The target was the glycine cleavage system H protein from Rhodospirillum rubrum.

Target sequence: MSKLYFTEDHEWVSVDDDGIGTIGITDYAQKQLGDVVFVELPEIGREIERGGDAAVVESVKAASEVYSPVSGEVVEANDSLPEAPGQVNTDALGDGWFFKVRLSEPAELDELMDQEAYDAFVGELD

Starting minibinder: PSAPQLIKEAWIRRMRRWRRRQIAILQEQIAIIEEAARRGEITEEQAEELIAIVAEIFQEKVYKAWKKGKKLKARLKEIDEEMRRRNQ

Computed backbone of the complex, before any changes:
Amino acid sequence: MSKLYFTEDHEWVSVDDDGIGTIGITDYAQKQLGDVVFVELPEIGREIERGGDAAVVESVKAASEVYSPVSGEVVEANDSLPEAPGQVNTDALGDGWFFKVRLSEPAELDELMDQEAYDAFVGELD
Amino acid sequence: PSAPQLIKEAWIRRMRRWRRRQIAILQEQIAIIEEAARRGEITEEQAEELIAIVAEIFQEKVYKAWKKGKKLKARLKEIDEEMRRRNQ
Repeated sequence: MSKLYFTEDHEWVSVDDDGIGTIGITDYAQKQLGDVVFVELPEIGREIERGGDAAVVESVKAASEVYSPVSGEVVEANDSLPEAPGQVNTDALGDGWFFKVRLSEPAELDELMDQEAYDAFVGELD
Repeated sequence: PSAPQLIKEAWIRRMRRWRRRQIAILQEQIAIIEEAARRGEITEEQAEELIAIVAEIFQEKVYKAWKKGKKLKARLKEIDEEMRRRNQ
């Protein structure tokens, strides 16, 4: 399975052997948002930069920007989410994925947190 | 920016505003239902059922609008490409 990388804004990315990163929000983030009711996904073919606006998650409680953890081109978006946005709550790291990026700068992963660092980071928030 | 691109951007802004109004309406409906349960005017089980119904109504509206917007965006992309070819 691909290694997970995390941001301080509670996004995750999992990169496969072809340099394609799958991106979503963490279980911590979906718990903080509550019931997700809509997700705005980026258009296929869009070029994004690390830290740039990529998606929007809307819950009953709030709207939150999703920033891309990596730079590259959007190659896929999870079009099941507009029909079933609750997948973000029930399977944030799996079926609740948001979009996929073809990484243009793989070295950016070295600046992200691994699982252990992210768990420590979240532990300080509680 | 091309005319199709301007039309798409205006649609996205309008739909984002509309959707946020729908979320606000849903939140108000939930608050009213929860207050009724807190006052004992309905049971907690009845409140849960009513909340599920209003959430379903909300989801159907938002999903339907998204589907229509996807069709509109696809058509605007085709028109944009056609006009670029004609203007070459």

All structures and binding effects described here came from computation and should be read as predictions, not experimental findings.

## Variant 1: F58W

F58W was flagged for a possible large loss of affinity. In the starting design, F58 on the binder's second helix packed against V37 on a target strand. With tryptophan there, no reliable pose was found. The larger indole may not have fitted the space beside the valine. The starting design remained the working design.

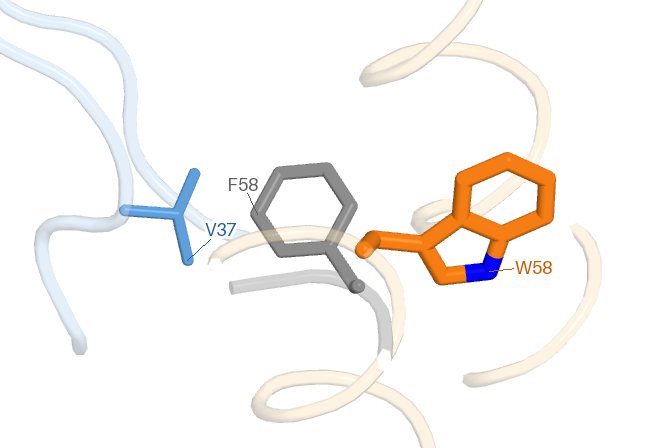
F58W near target V37, with the old side chain in gray, the new one in orange and target residues in blue. The close-ups each come from a single predicted structure, whose polar contacts are dashed; only those that persist from model to model count as bonds in the text.

## Variant 2: F58I

Put simply, F58I was predicted to make the binder stick to the target less tightly. Unlike phenylalanine, isoleucine kept no stable contact with target V37 or any other target residue. It is also hydrophobic, but being shorter and branched near the backbone, it probably lacked the ring's reach. The change was dropped.

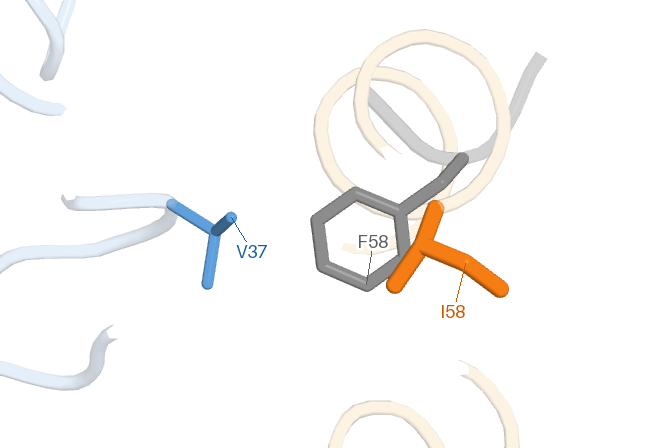
F58I beside target V37.

## Variant 3: R19E

Upon R19E, the complex was predicted to form far less readily. R19, on the binder's first helix, had packed against target F38, E40 and E58 and formed salt bridges with the glutamates. The variant could not be placed with confidence. Reversing the charge removed those pairings and probably added repulsion from the acidic patch, and the working design kept its arginine.

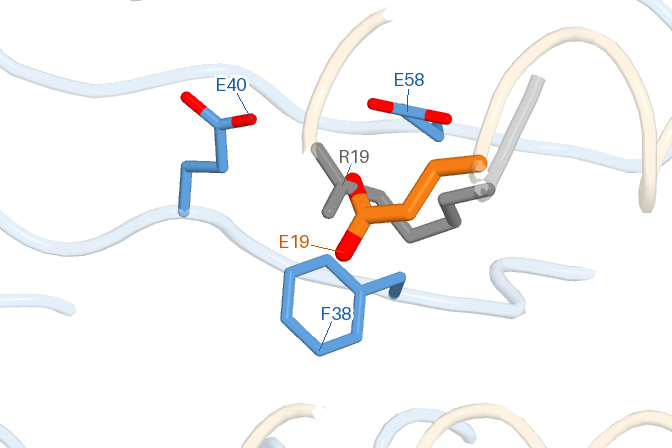
R19E laid onto the earlier design's pose, with target F38, E40 and E58.

## Variant 4: R19S

Predicted engagement of the target waned sharply with R19S, which was discarded. No dependable pose emerged. Serine is neutral and too short to replace the arginine's packing on target F38 or its pairing with target E40 and E58. This suggested that the position had to supply an attraction, and that avoiding repulsion was not enough.

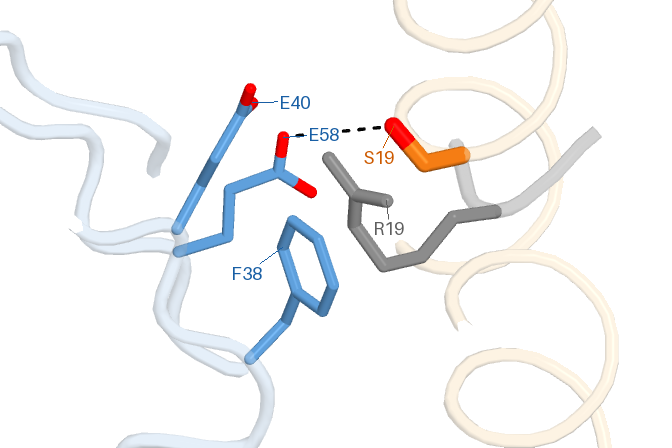
R19S with target F38, E40 and E58.

## Variant 5: R19K

R19K was evaluated for its predicted effect on binding, and the call was strongly unfavorable. Lysine preserved the positive charge facing target E40 and E58, yet the binder's placement became uncertain. Arginine's flat guanidinium group can donate hydrogen bonds in several directions and lie against an aromatic ring such as target F38. Lysine's compact amine probably could not do the same job, and R19 stayed.

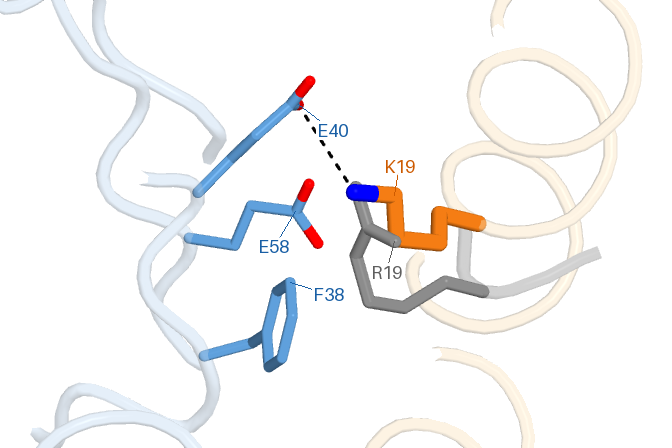
R19K with target F38, E40 and E58.

## Variant 6: Q59W and K70Y

With Q59W and K70Y together, modelled binding deteriorated greatly against the working design. Both positions lay on the binder's second helix. Q59 had hydrogen-bonded to the backbone of target P82 and E83 and packed on P85, all in a target helix, while binder K70 had formed a salt bridge with target D79. The variant had no credible pose. Added bulk or lost polar contacts could have been responsible, but the changes were not tested separately. Neither was kept.

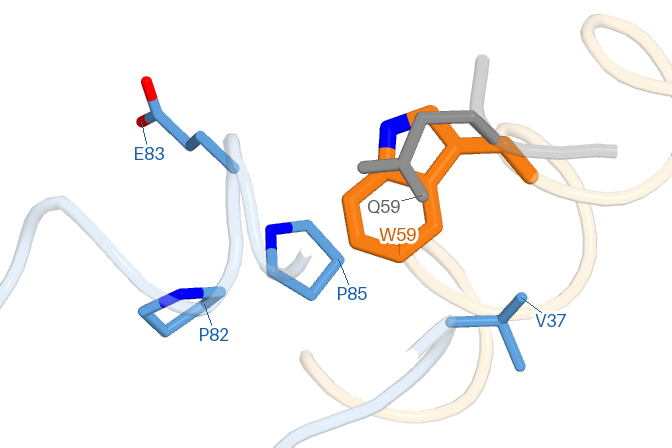
Q59W with target V37, P82, E83 and P85.

## Variant 7: R19Y and L26W

R19Y with L26W drew a flag for a possible steep drop in affinity, and the pair was set aside. Tyrosine could not replace the salt bridges from binder R19 to target E40 and E58. L26, further along the first helix, had only grazed V60 in a target loop. No reliable pose showed what either new ring did. Since the earlier substitutions of R19 were each very costly alone, the result said little about L26W.

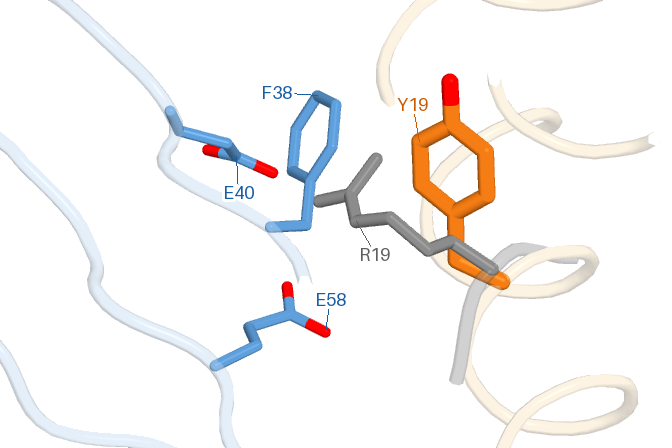
R19Y laid onto the earlier design's pose, with target F38, E40 and E58.

## Variant 8: V62Y

In short, V62Y was expected to make the binder hold the target much less tightly. V62, on the binder's second helix, had packed against target F38, as had binder R19 and W66. With tyrosine, the complex could not be modelled confidently. A large ring probably crowded a spot that a small hydrophobic side chain already filled, and the valine was retained.

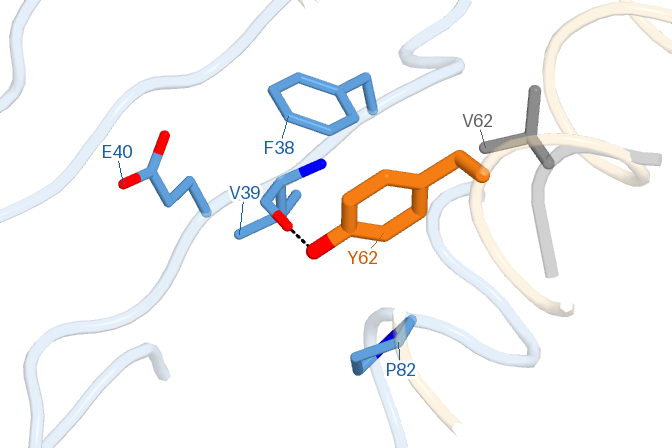
V62Y with target F38, V39, E40 and P82.

## Variant 9: F58K

After F58K, the complex was computed to form less readily. The phenylalanine's packing on target V37 gave way to an uncertain pose. Although this face of the target carried several acidic residues, the immediate partner here was nonpolar, and a flexible, charged lysine was probably a poor substitute for a ring. The change was not adopted.

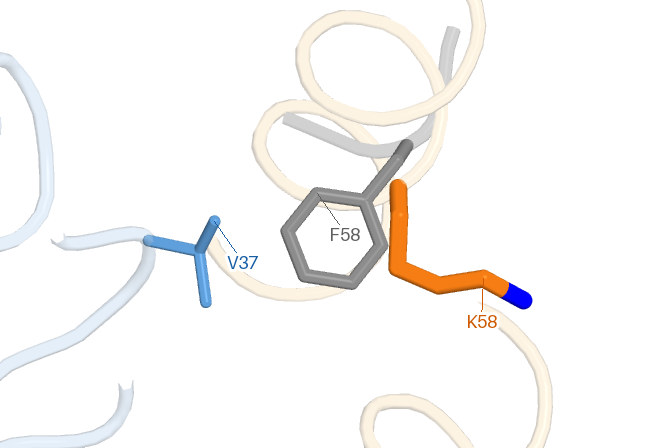
F58K beside target V37.

## Variant 10: R19S and Q59K

Modelled engagement by the variant carrying R19S and Q59K fell off steeply. It gave up the arginine that had paired with target E40 and E58 and the glutamine that had bonded to the backbone of target P82 and E83, and it yielded no trustworthy pose. R19S alone had already caused a large predicted loss. Q59K did not rescue it, though its own effect remained unknown. The working design was unchanged.

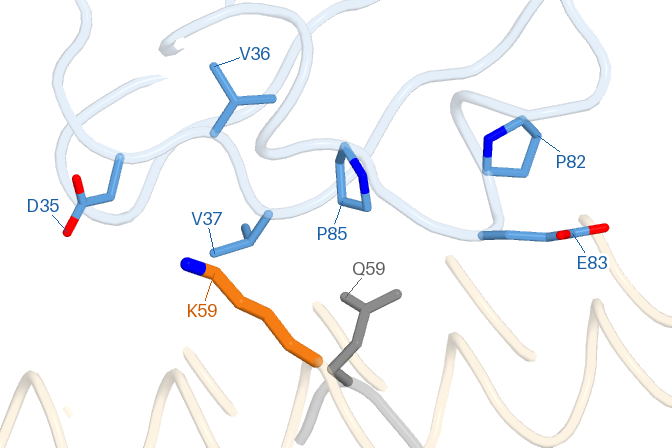
Q59K with target D35, V36, V37, P82, E83 and P85.

## Variant 11: R16K and I23V

R16K and I23V were assessed together, and the predicted effect on binding was highly unfavorable. On the binder's first helix, R16 had formed a salt bridge with target E40, and I23 had packed on target V37 and E58. Both substitutions were conservative, yet the variant had no convincing pose. Each shortened a side chain and may have left it out of reach of its partners, but the loss could not be assigned to either. Both were dropped.

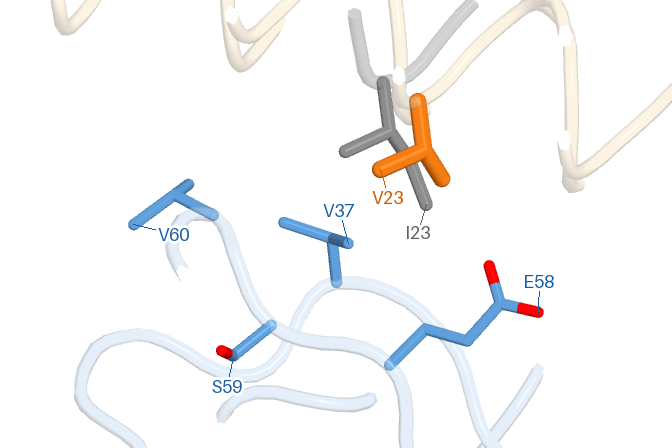
I23V with target V37, E58, S59 and V60.

## Variant 12: I23Y

With I23Y, predicted binding improved greatly over the working design. Where isoleucine had packed on target V37 and E58, tyrosine packed on target E58 and A63 and hydrogen-bonded to the backbone of target S59, A62 and A63. Those small target residues probably left their backbone accessible to a hydroxyl held out on a rigid ring.

Elsewhere, binder I12, R16 and I30 gained packing on target E43, E40 and V60, respectively. Binder K8 lost its salt bridge to target E43, and binder Q59 lost its hydrogen bonds to the backbone of target P82 and E83. The gains evidently outweighed these losses, and the variant became the working design.

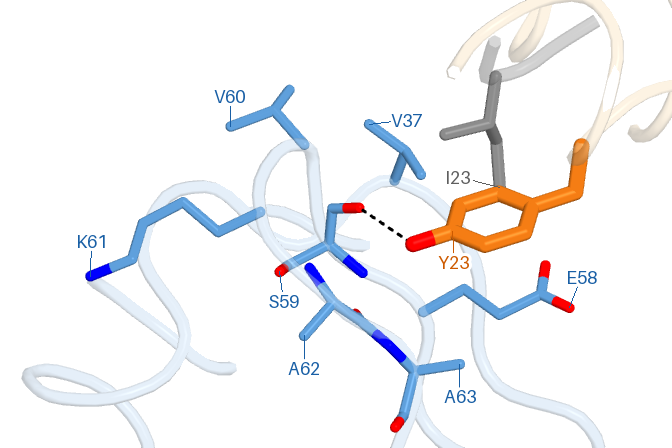
I23Y with target V37, E58, S59, V60, K61, A62 and A63.

## Variant 13: A55L and Q59Y

A55L with Q59Y was flagged for a possible major affinity loss relative to the new working design. On the binder's second helix, A55 had lightly touched target V37 and V60, and Q59 now packed on target V37 and P85. With both enlarged, no reliable pose was obtained. The extra bulk may have held the helix away from the target, although neither change was isolated. The pair was not carried forward.

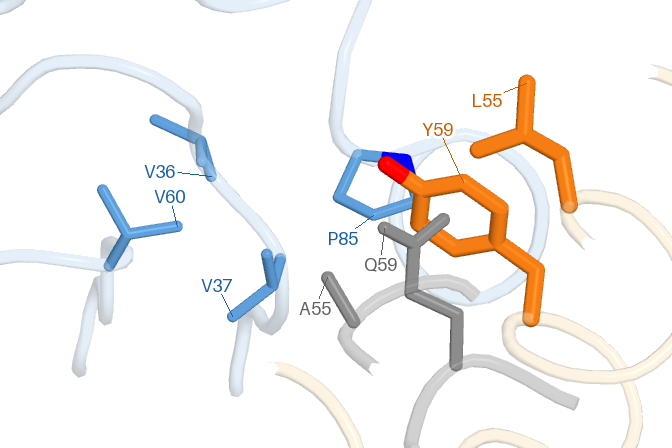
Q59Y and A55L with target V36, V37, V60 and P85.

## Variant 14: I12T

Simply put, I12T was predicted to leave the binder sticking about as tightly as before. I12, on the first helix, had packed against E43 in a target loop, whereas the smaller threonine only brushed it. Meanwhile, binder R20 gained a salt bridge with target E40. Either the packing mattered little or the new pairing offset its loss. The working design kept I12.

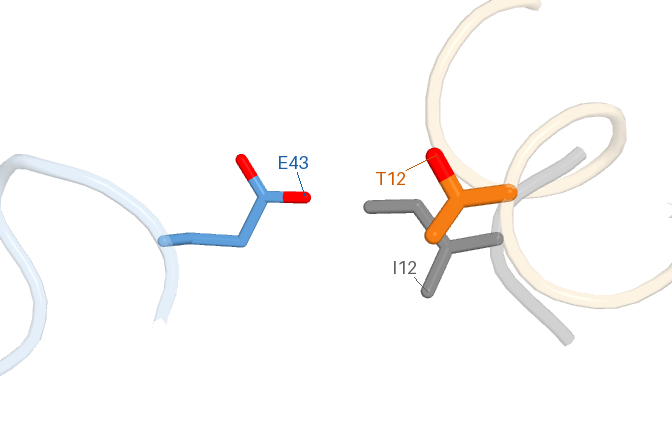
I12T beside target E43.

## Variant 15: R21E and F58Y

Upon R21E and F58Y, the complex was predicted to form more readily. Binder F58 had been packing on target V37 and F38. Tyrosine kept the V37 contact, lost the F38 contact and added a hydrogen bond to target E58. Position 21, on the binder's first helix, made no lasting target contact as either arginine or glutamate.

The new hydrogen bond offered a plausible explanation, since tyrosine kept a ring of the same size while adding a donor near a carboxylate. However, R21E could have acted indirectly through charge or helix stability, and neither change was tested alone. Both joined I23Y in the working design.

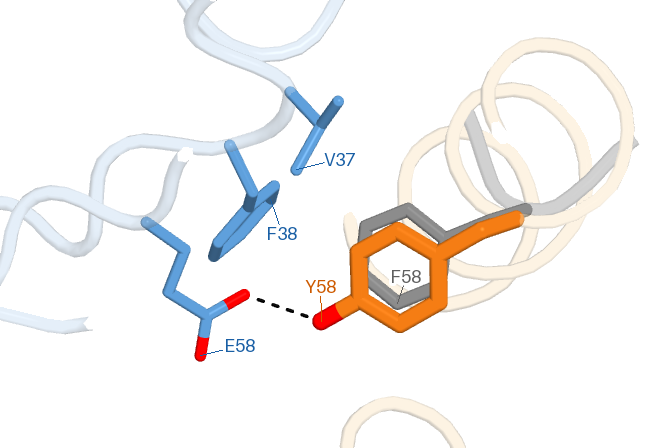
F58Y with target V37, F38 and E58.

## Variant 16: Y23R

Computed engagement of the target weakened greatly with Y23R. The tyrosine had packed on target E58, A62 and A63 and bonded to the backbone of target S59, A62 and A63. Arginine replaced all of this with a salt bridge to target E58. Binder I12 also lost its packing on target E43, and binder R19 its packing on target E40. Charge pairing apparently could not make up for the ring's fit and the backbone hydrogen bonds, so Y23 stayed.

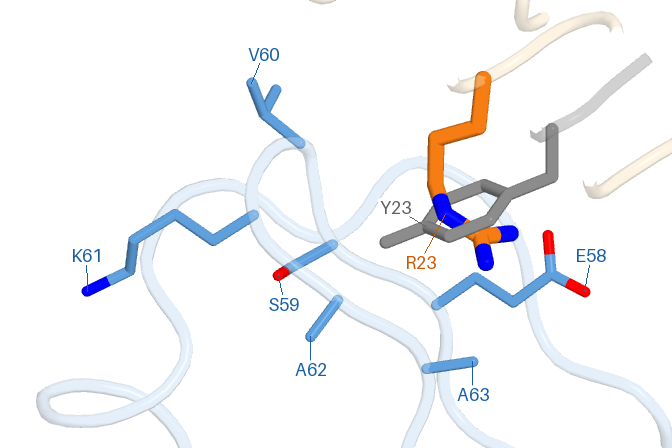
Y23R with target E58, S59, V60, K61, A62 and A63.

## Variant 17: R19N

R19N was evaluated for its effect on modelled binding, and the verdict was strongly unfavorable. In the working design, R19 packed on target F38 and E40 and formed salt bridges with target E40 and E58. The shorter, neutral asparagine held no stable target contact, and the binder shifted to a different pose. Even with Y23 and Y58 present, the arginine appeared necessary to hold the binder in place, and it was retained.

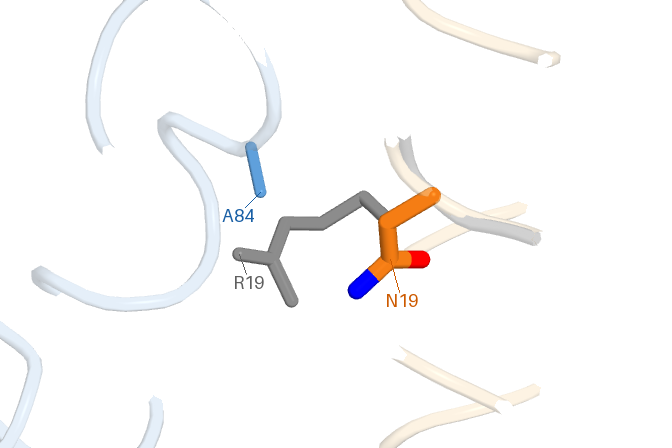
R19N with the old binder laid onto the new pose, showing target A84.

## Variant 18: R19T

With R19T, expected binding dropped far below that of the working design, and the change was rejected. The variant could not be positioned reliably. Threonine had neither the length to reproduce the packing on target F38 nor the charge to pair with target E40 and E58, which probably explained the loss.

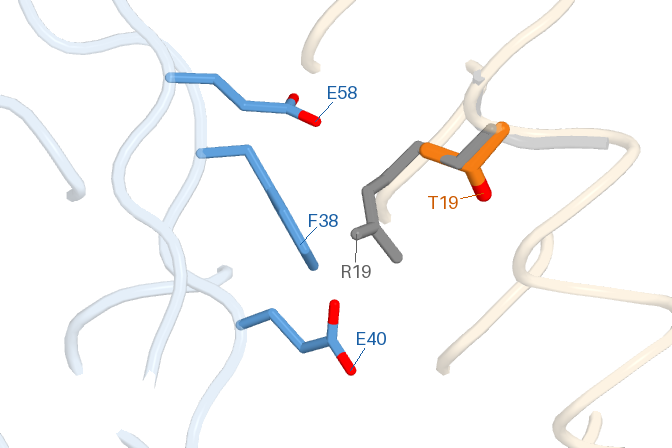
R19T laid onto the earlier design's pose, with target F38, E40 and E58.

## Final design and target preferences

The best design overall carried R21E, I23Y and F58Y. It was predicted to bind far better than the starting design, and its interface was modelled with confidence.

Final sequence: PSAPQLIKEAWIRRMRRWRREQYAILQEQIAIIEEAARRGEITEEQAEELIAIVAEIYQEKVYKAWKKGKKLKARLKEIDEEMRRRNQ

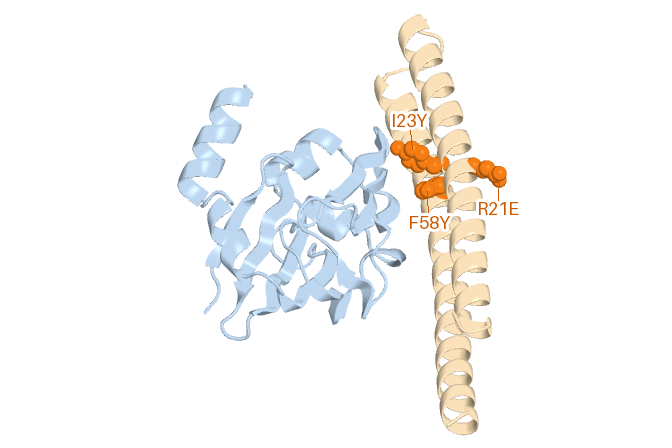
The final complex, with the target in pale blue, the binder in pale orange and the side chains that differ from the start as orange spheres.

On the binder's first helix, the predictions favored arginine at position 19, lying against target F38 and pairing with target E40 and E58. No replacement tried was tolerated, including lysine. At position 23 they favored tyrosine, whose ring packed on the target while its hydroxyl could reach the backbone of target S59, A62 and A63. Binder R16 also paired with target E40, and binder Q27 and I30 met the backbone and surface of target V60. Position 12 accepted either isoleucine or threonine.

On the second helix, the predictions favored a ring of phenylalanine's size at position 58, against target V37. Tyrosine, which also bonded to target E58, did best, with the caveat that it arrived alongside R21E. At position 62, valine suited target F38 far better than tyrosine. Binder Q59 packed on target V37, binder Y63 on target P82 and E83, and binder W66 on target F38, D79 and P82, while binder K70 and K73 paired with target D79 and E43, respectively. None of these supporting contacts was tested in isolation.

The predictions argued against removing binder R19, placing tryptophan, isoleucine or lysine at position 58, or trading Y23 for a salt bridge. Enlarging binder position 62 was also disfavored, as, less certainly, was an aromatic residue at position 59. Overall, they favored close packing around target V37 and F38, with precisely placed arginine and tyrosine side chains meeting the nearby carboxylates and backbone.